# Designing a nanobody against a Saccharibacillus response regulator

The target is a response regulator from Saccharibacillus, possibly a single domain of it: MKKTMWEILYREDDYYNLLAMRYAFEKKLPHLKLLESVTVEEGIEIARRQRPCLVLTDLKFAGMDGYQGLQELRRLPLTRDIPVWALSAYLPDKSMWLRERAGFDECFAKPIEMKVFLKQLGSFIGGLSALREDARAPRQSEKW

The starting binder is a nanobody, numbered sequentially along its chain: EVQLVESGGGLVQAGGSLRLSCVASGITDDTDIQAWYRQPPGNERDWVATIIDDDTFYADSVKGRFTVSRDNAKNTLYLQMNSLEPEDTATYYCWDLSRIIWGQGTLVTVSS

Folding the sequences together gives this model.
């Protein structure tokens, strides 16, 4: 299969939030692919097919919500290890609960401060990319 | 194709300063998100600092001592490192998030 290394799934049903994220990716992150879904169920199917490196999800939806979506991703062998970041209007009050009890890997307050979000995303992608570079490069024990 | 080339590393005594440079060749008209990482001997690469447009972000371990900046006319990213400590010894890498590319690194050694 062709590599599709840097795909990020964004689960959001608000039109303006979708446009803002698209714009940020198109302008700042042209080598990352943004996958979008407007329902949690559709997002789970996309995650199974595409195996994104990260899922960004709103918590509140009609039908299956973001908490149930997280649980379903964790059940499935192909998606259980994908990091999931929550977007919540209830931060900071629920930040610790979302990470420690619900199992989200990170959480961000809505409305999204795009530069802070992009910094965190950059650190995440940089960390993954650094691990791939280190796994391929011979260890350099010679410093002298 | 864009390449990142770091320079400015070397041996410095604790308390000293160094300025690292990262020159982007091949014109990067959309590169707004760049970062510095460092790899201490035998360890993984650790995040050091990020610049997005004019906003800067720092790891807690370097905050107040390091400053990241950019000279758009020269397509050059800088890391000013002050009050260096032996724990800052590492190979320092330039990272361009927009293109997902790394530089080759420059070694900084801080002696006590």
């Amino acid at each position: 299969m062709k590599k599709t290394m840097w795909e990020i799934l964004y689960r959001e049903d608000d039109y303006y939030n979708l446009l803002a994220m698209r714009y940020a990716f198109e302008k700042k992150l042209p080598h990352l692919k943004l996958l979008e879904s407007v329902t949690v169920e559709e997002g789970i199917e996309i995650a199974r097919r595409q195996r994104p490196c990260l899922v960004l999800t709103d918590l509140k939806f009609a039908g299956m919500d973001g908490y149930q979506g997280l649980q379903e991703l964790r059940r499935l062998p192909l998606t259980r290890d994908i990091p999931v970041w929550a977007l919540s209007a209830y931060l900071p009050d629920k930040s610790m609960w979302l990470r420690e009890r619900a199992g989200f890997d990170e959480c961000f307050a809505k409305p999204i401060e795009m530069k802070v979000f992009l910094k965190q995303l950059g650190s995440f992608i940089g960390g993954l990319s650094a691990l791939r570079e280190d796994a391929r490069a011979p260890r350099q024990s010679e410093k002298w | 194709e864009v390449q990142l080339v770091e320079s400015g590393g070397g041996l410095v005594q604790a308390g000293g300063s160094l300025r690292l440079s990262c020159v982007a060749s091949g014109i990067t008209d959309d590169t707004d998100i760049q970062a510095w990482y460092r790899q201490p001997p035998g360890n993984e690469r650790d995040w050091v600092a990020t610049i997005i447009d004019d906003d800067t972000f720092y790891a807690d371990s370097v905050k107040g001592r390091f400053t990241v900046s950019r000279d758009n006319a020269k397509n050059t990213l800088y890391l000013q490192m002050n009050s260096l400590e032996p724990e800052d010894t590492a190979t320092y890498y330039c990272w361009d998030l927009s293109r997902i590319i790394w530089g080759q690194g420059t070694l900084v050694t801080v002696s006590s």

All structures and binding outcomes here are computed predictions, not measurements.

## Trial 1: Thr50 to Asn

Binder Thr50, in CDR2, only grazes target Lys119. Predicted affinity following its substitution with Asn turns out lower, so the starting design remains the running best.

Asn50 brushes target Lys119 and Ser123, while binder Asp53 loses its salt bridge to target Lys115. The amide may unsettle the loop without adding a firm contact.

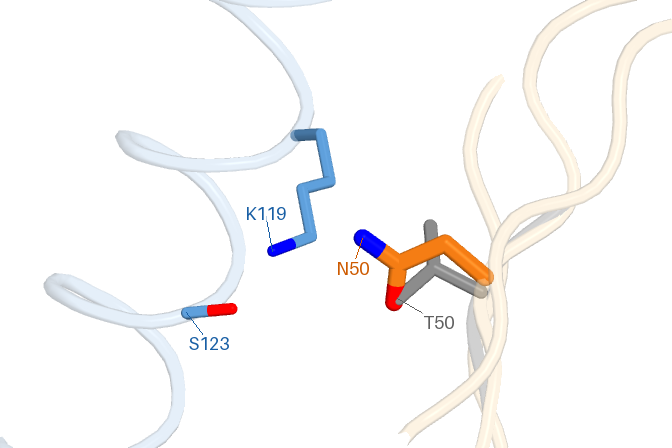
Binder Thr50 to Asn, with the old side chain gray, the new one orange, and target Lys119 and Ser123 blue. Each close-up shows one of several predicted models, with close polar atoms joined by dashes; some don't hold up in repeat predictions, and the text doesn't count them.

## Trial 2: Ser98 to Leu

In CDR3, binder Ser98 hydrogen-bonds to the backbone of target Lys28, and its own backbone bonds to target His31. The predicted outcome of substituting Leu is a large loss of binding.

The variant cannot be placed reliably on the target. Leucine has no hydroxyl and needs more room, so it probably suits this polar contact poorly.

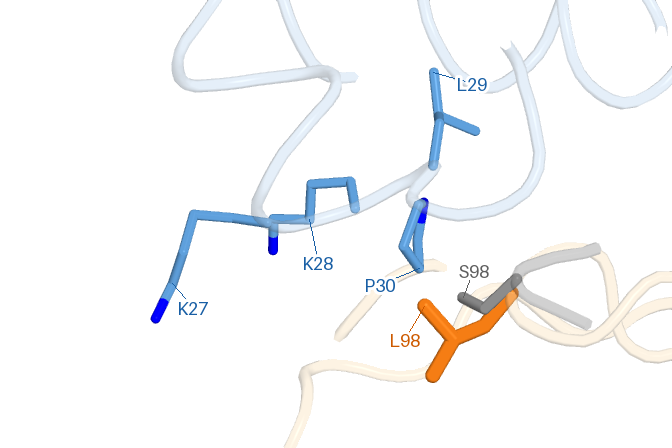
Binder Ser98 to Leu beside target Lys27, Lys28, Leu29 and Pro30.

## Trial 3: Leu97 to Phe

Binder Leu97, also in CDR3, rests against target Leu29, Gly122 and Ile125. With Phe here, the binder is expected to outbind the running best, and the substitution is carried forward.

Phe97 keeps those partners and also reaches target Leu32 and Leu121. The larger ring appears to fill this hydrophobic pocket more completely.

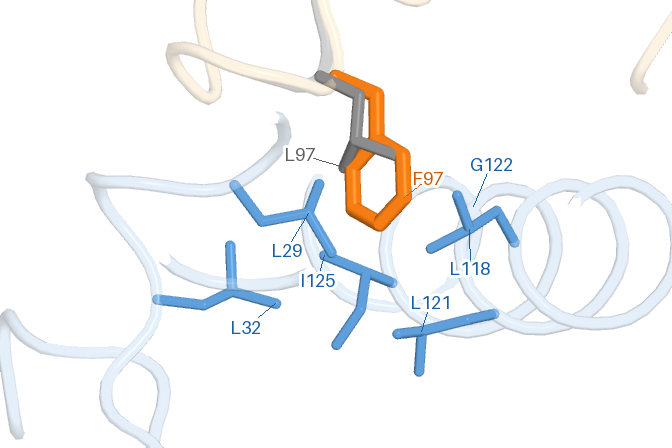
Binder Leu97 to Phe among target Leu29, Leu32, Leu121, Gly122 and Ile125.

## Trial 4: Ile52 to Arg, Asp53 to Glu, Arg99 to Tyr

In CDR2, binder Ile52 lies against target Lys115, Leu118 and Lys119, and binder Asp53 forms salt bridges with target Lys28 and Lys115. Binder Arg99, in CDR3, sits by target His31. Modelled affinity after the three substitutions turns out far lower.

No dependable bound structure emerges. Placing a positive arginine among target lysines is a plausible cause, but the effects cannot be separated.

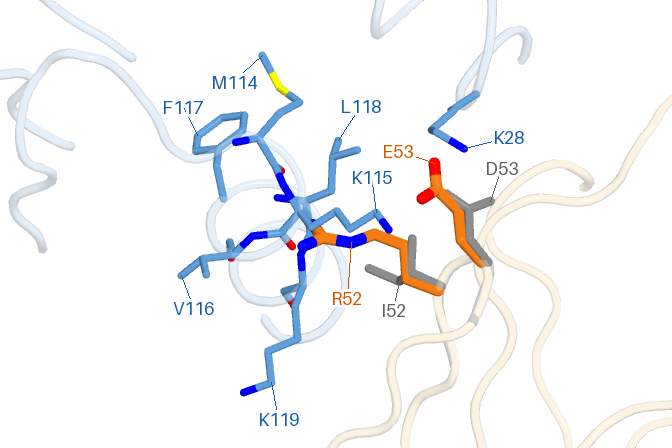
Binder Ile52 to Arg and Asp53 to Glu, overlaid on the earlier pose near target Lys28, Lys115, Leu118 and Lys119.

## Trial 5: Asp29 to Phe, Gln34 to Thr, Ile100 to Leu

Binder Asp29 and Gln34, in CDR1, have no stable target contact, while Ile100, in CDR3, touches target Trp6, His31 and Leu32. The computed outcome is a gain in binding, and all three substitutions join Phe97 in the running best.

Leu100 keeps the same partners, and Phe29 and Thr34 still have no steady ones. Elsewhere, binder Tyr37 gains a hydrogen bond to the backbone of target Gly122, and binder Phe57 reaches target Lys115. This suggests a subtle reseating, for which no single substitution can be credited.

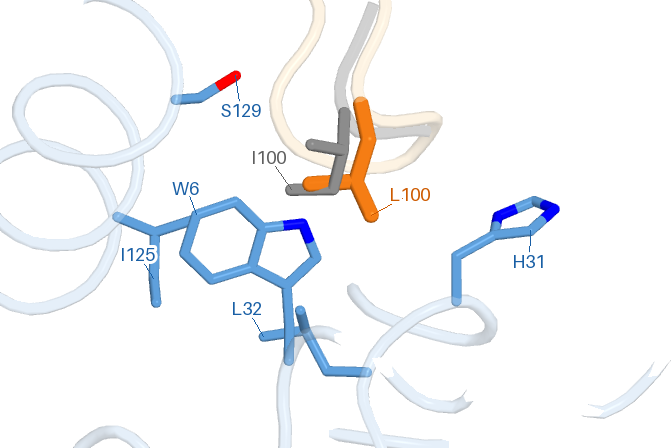
Binder Ile100 to Leu beside target Trp6, His31 and Leu32.

## Trial 6: Ile52 to His, Phe97 to Glu, Ser98 to Thr

Binder Ile52 touches target Lys115, Leu118 and Lys119, binder Phe97 fills the hydrophobic pocket, and binder Ser98 bonds to target Lys28 and His31. With these substitutions included, the binder is predicted to fall far short of the running best.

Its position on the target becomes uncertain. Burying glutamate among leucines is probably costly, though the other changes may contribute.

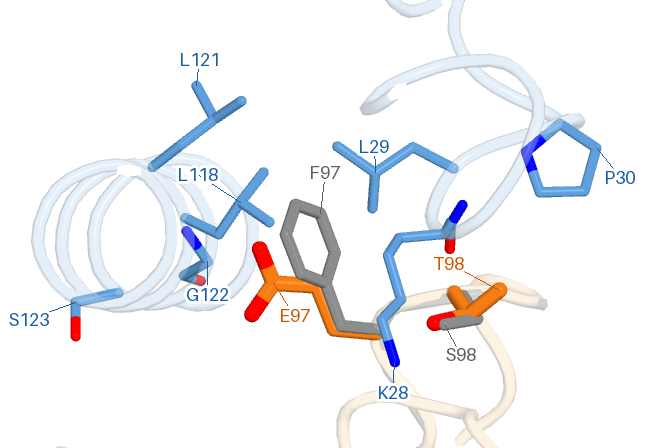
Binder Phe97 to Glu and Ser98 to Thr, overlaid on the earlier pose near target Lys28, Leu29, Leu121 and Gly122.

## Trial 7: Phe57 to Glu

Binder Phe57, in CDR2, covers target Lys115, Val116 and Lys119. Predicted affinity with Glu in its place turns out much lower.

Glu57 forms a salt bridge with target Lys119, but the ring's packing disappears. Binder Ile33, Tyr37 and Trp47 also lose contacts with target Lys28, Gly122 and Lys119, respectively. Lysine has a long hydrocarbon stem, and covering these stems seems more valuable here than pairing a charge.

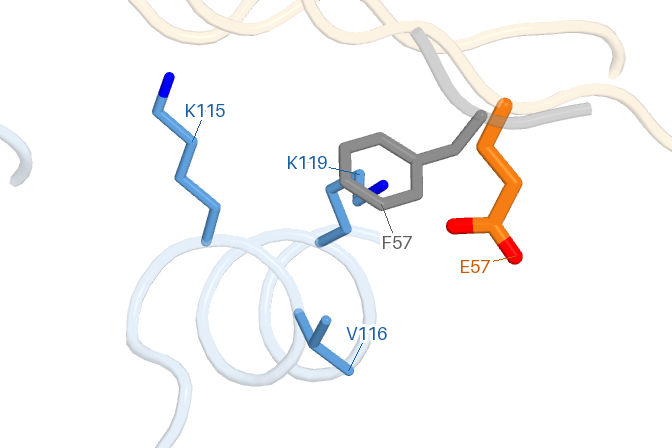
Binder Phe57 to Glu beside target Lys115, Val116 and Lys119.

## Trial 8: Trp95 to Thr

Binder Trp95, in CDR3, lies over target Gly126 and Ser129. The modelled outcome of substituting Thr is a severe loss of binding.

No trustworthy pose is found. Small residues leave this helix surface open to a broad ring, and threonine is probably too short to cover it.

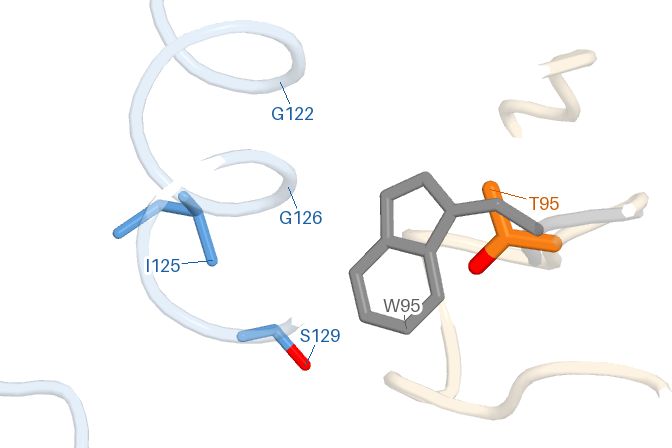
Binder Trp95 to Thr, overlaid on the earlier pose near target Ile125, Gly126 and Ser129.

## Trial 9: Phe97 to Leu, Ser98 to Leu, Arg99 to Gln

Along the binder's CDR3, Phe97 occupies the pocket, Ser98 bonds to target Lys28 and His31, and Arg99 only skims that histidine. Carrying all three substitutions, the binder is expected to underperform the running best by a wide margin.

Leu97 no longer reaches target Leu32 or Leu121. Leu98 leans on target Lys28 and Pro30 without either hydrogen bond, and Gln99 stays marginal. Binder Tyr37 and Phe57 also lose contacts. Trials 2 and 3 suggest that both leucines contribute to the decline.

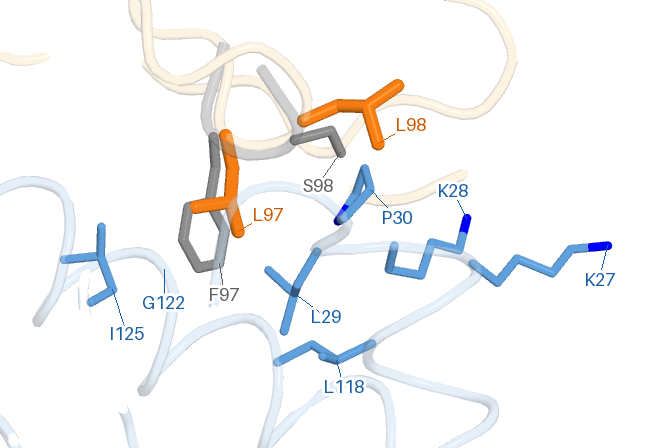
Binder Phe97 to Leu and Ser98 to Leu near target Lys28, Leu29, Pro30, Gly122 and Ile125.

## Trial 10: Phe97 to Leu, Ser98 to Pro, Leu100 to Phe

The binder's pocket-filling Phe97 and hydrogen-bonding Ser98 now change alongside Leu100, which touches target Trp6, His31 and Leu32. Computed affinity turns out far lower.

Phe100 adds contact with target Ile125, but Leu97 holds only target Leu29 and Gly122. Pro98 meets target Pro30 and keeps the backbone bond to target His31, while the bond to target Lys28 goes. Binder Ile33 and Tyr37 lose contacts too. These losses apparently outweigh the new packing, leaving Phe100's own value unknown.

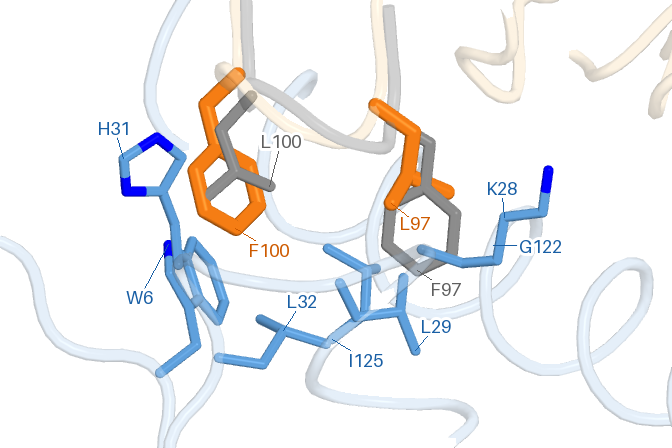
Binder Leu100 to Phe and Phe97 to Leu near target Trp6, Leu29, His31, Leu32 and Ile125.

## Trial 11: Ile52 to Tyr, Asp55 to Glu, Ser98 to Asp

Binder Ile52 spans target Lys115, Leu118 and Lys119, and its CDR2 neighbor Asp55 forms a salt bridge with target Lys115. Binder Ser98 bonds to target Lys28 and His31. With these substitutions, the binder is predicted to trail far behind the running best.

Tyr52 retains only target Lys115, while Glu55 and Asp98 make merely glancing contacts. Binder Asp53 also loses its salt bridge to target Lys28. Negative charge near lysines seems insufficient without the matching geometry, although no single change is isolated.

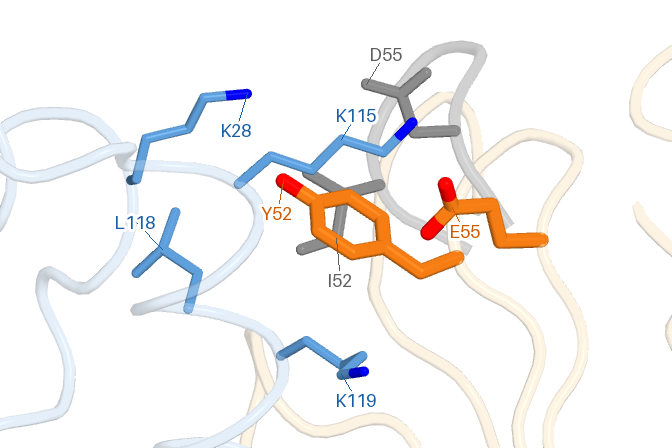
Binder Ile52 to Tyr and Asp55 to Glu near target Lys28, Lys115, Leu118 and Lys119.

## Trial 12: Asp53 to Phe, Asp54 to Gly, Ser98 to Val

Binder Asp53 bridges target Lys28 and Lys115, binder Asp54 hardly reaches the latter, and binder Ser98 supplies its hydrogen bonds. The expected outcome is a large loss of binding.

Phe53 rests against target Lys28, Lys115 and Leu118, Gly54 has no stable contact, and Val98 touches target Pro30. Binder Thr31 and Ile33 lose their contacts. The added nonpolar surface probably cannot repay the lost salt bridges and hydrogen bonds.

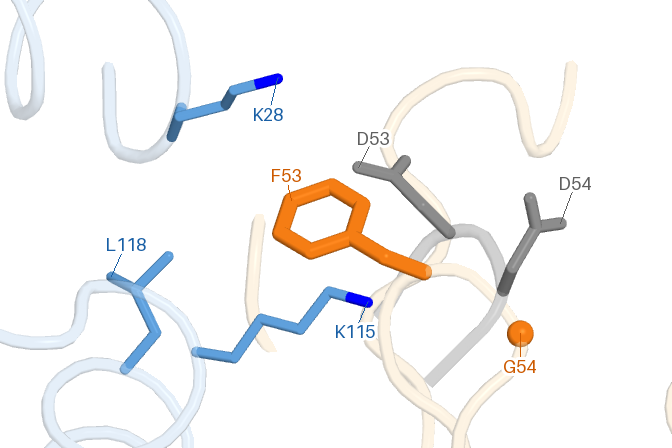
Binder Asp53 to Phe and Asp54 to Gly near target Lys28, Lys115 and Leu118.

## Trial 13: Ile33 to Met

Binder Ile33, in CDR1, sits against target Lys28 and Leu118. As long as Met replaces it, the binder is predicted to greatly underperform the running best.

Met33 keeps both partners and adds target Leu29, while binder Tyr37 loses its bond to target Gly122. These contacts do not readily explain so large a drop.

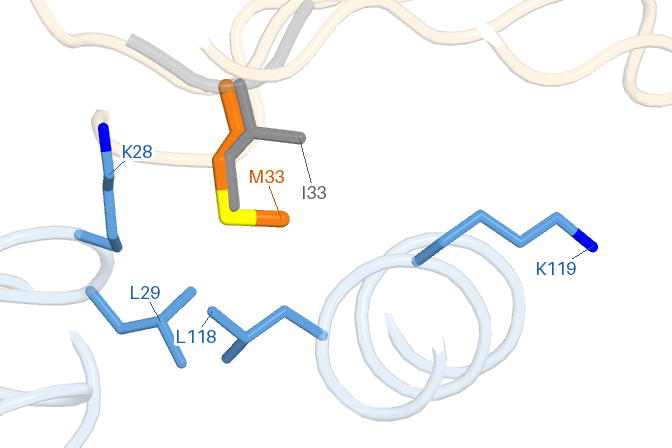
Binder Ile33 to Met beside target Lys28, Leu29 and Leu118.

## Trial 14: Thr31 to Asn

Binder Thr31, in CDR1, hydrogen-bonds through its backbone to target Lys28. Predicted affinity with Asn turns out essentially unchanged, and the running best keeps Thr.

Asn31 makes the same bond, which presumably depends little on the side chain.

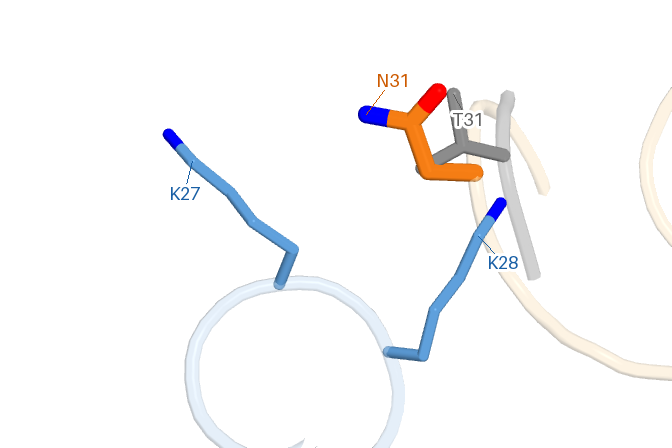
Binder Thr31 to Asn beside target Lys27 and Lys28.

## Trial 15: Phe57 to Asp

The ring of binder Phe57 lies across target Lys115, Val116 and Lys119. The computed outcome of substituting Asp is a loss of binding.

Asp57 scarcely reaches target Lys119, and binder Trp47 and Thr50 lose their packing against that lysine. As with Glu, an acid appears unable to replace the ring's broad nonpolar contact.

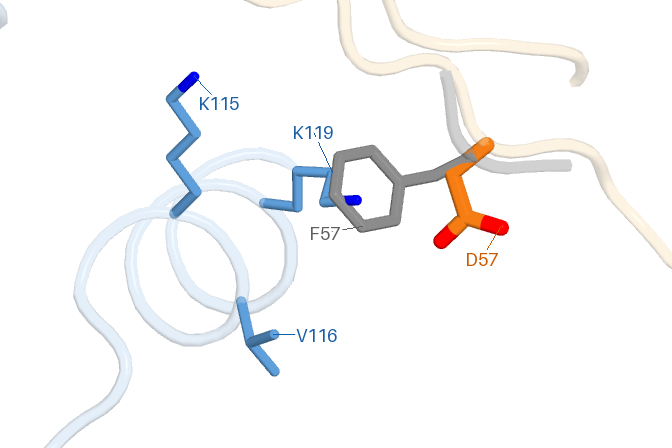
Binder Phe57 to Asp beside target Lys115, Val116 and Lys119.

## The final design

The overall best comes from trial 5 and combines Asp29 to Phe, Gln34 to Thr, Leu97 to Phe and Ile100 to Leu. It is predicted to bind far better than the start, with a confidently modelled interface.

Its sequence is: EVQLVESGGGLVQAGGSLRLSCVASGITFDTDITAWYRQPPGNERDWVATIIDDDTFYADSVKGRFTVSRDNAKNTLYLQMNSLEPEDTATYYCWDFSRLIWGQGTLVTVSS

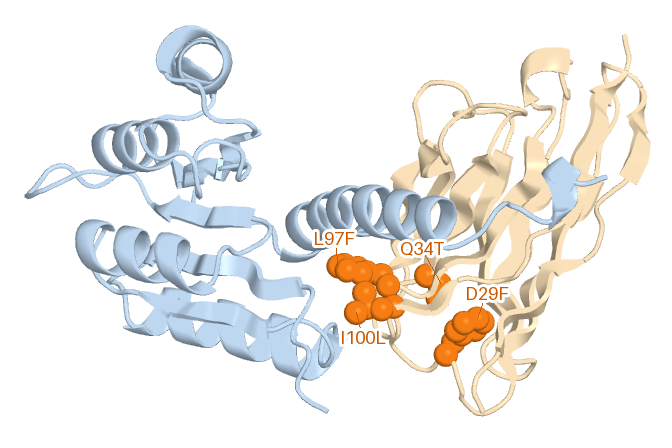
The final complex, with the target pale blue, the binder pale orange, and side chains that differ from the start as orange spheres.

## What this target wants from a binder

In the binder's CDR3, the predictions favor Phe97 in the pocket lined by target Leu29, Leu32, Leu121 and Ile125, and a broad Trp95 over target Gly126 and Ser129. They also favor small, hydrogen-bonding Ser98. Every variant replacing it fares much worse, although only Leu is tried alone. Hydrophobic Leu100 covers target Trp6, His31 and Leu32.

Around target Lys28, Lys115 and Lys119, the predictions favor a mixture: binder Ile33, Ile52 and Phe57 provide nonpolar packing, while binder Asp53 and Asp55 provide salt bridges. The evidence for positions 52, 53 and 55 comes only from combined substitutions. The binder's framework residues Tyr37, Gln39, Arg45, Trp47 and Trp102 extend the interface but are never varied.

The predictions argue against acids at binder position 57, smaller side chains at 95 or 97, bulk at 98, Met at 33 and Asn at 50. They also caution against judging a substitution by one new contact, since contacts elsewhere can disappear as it forms.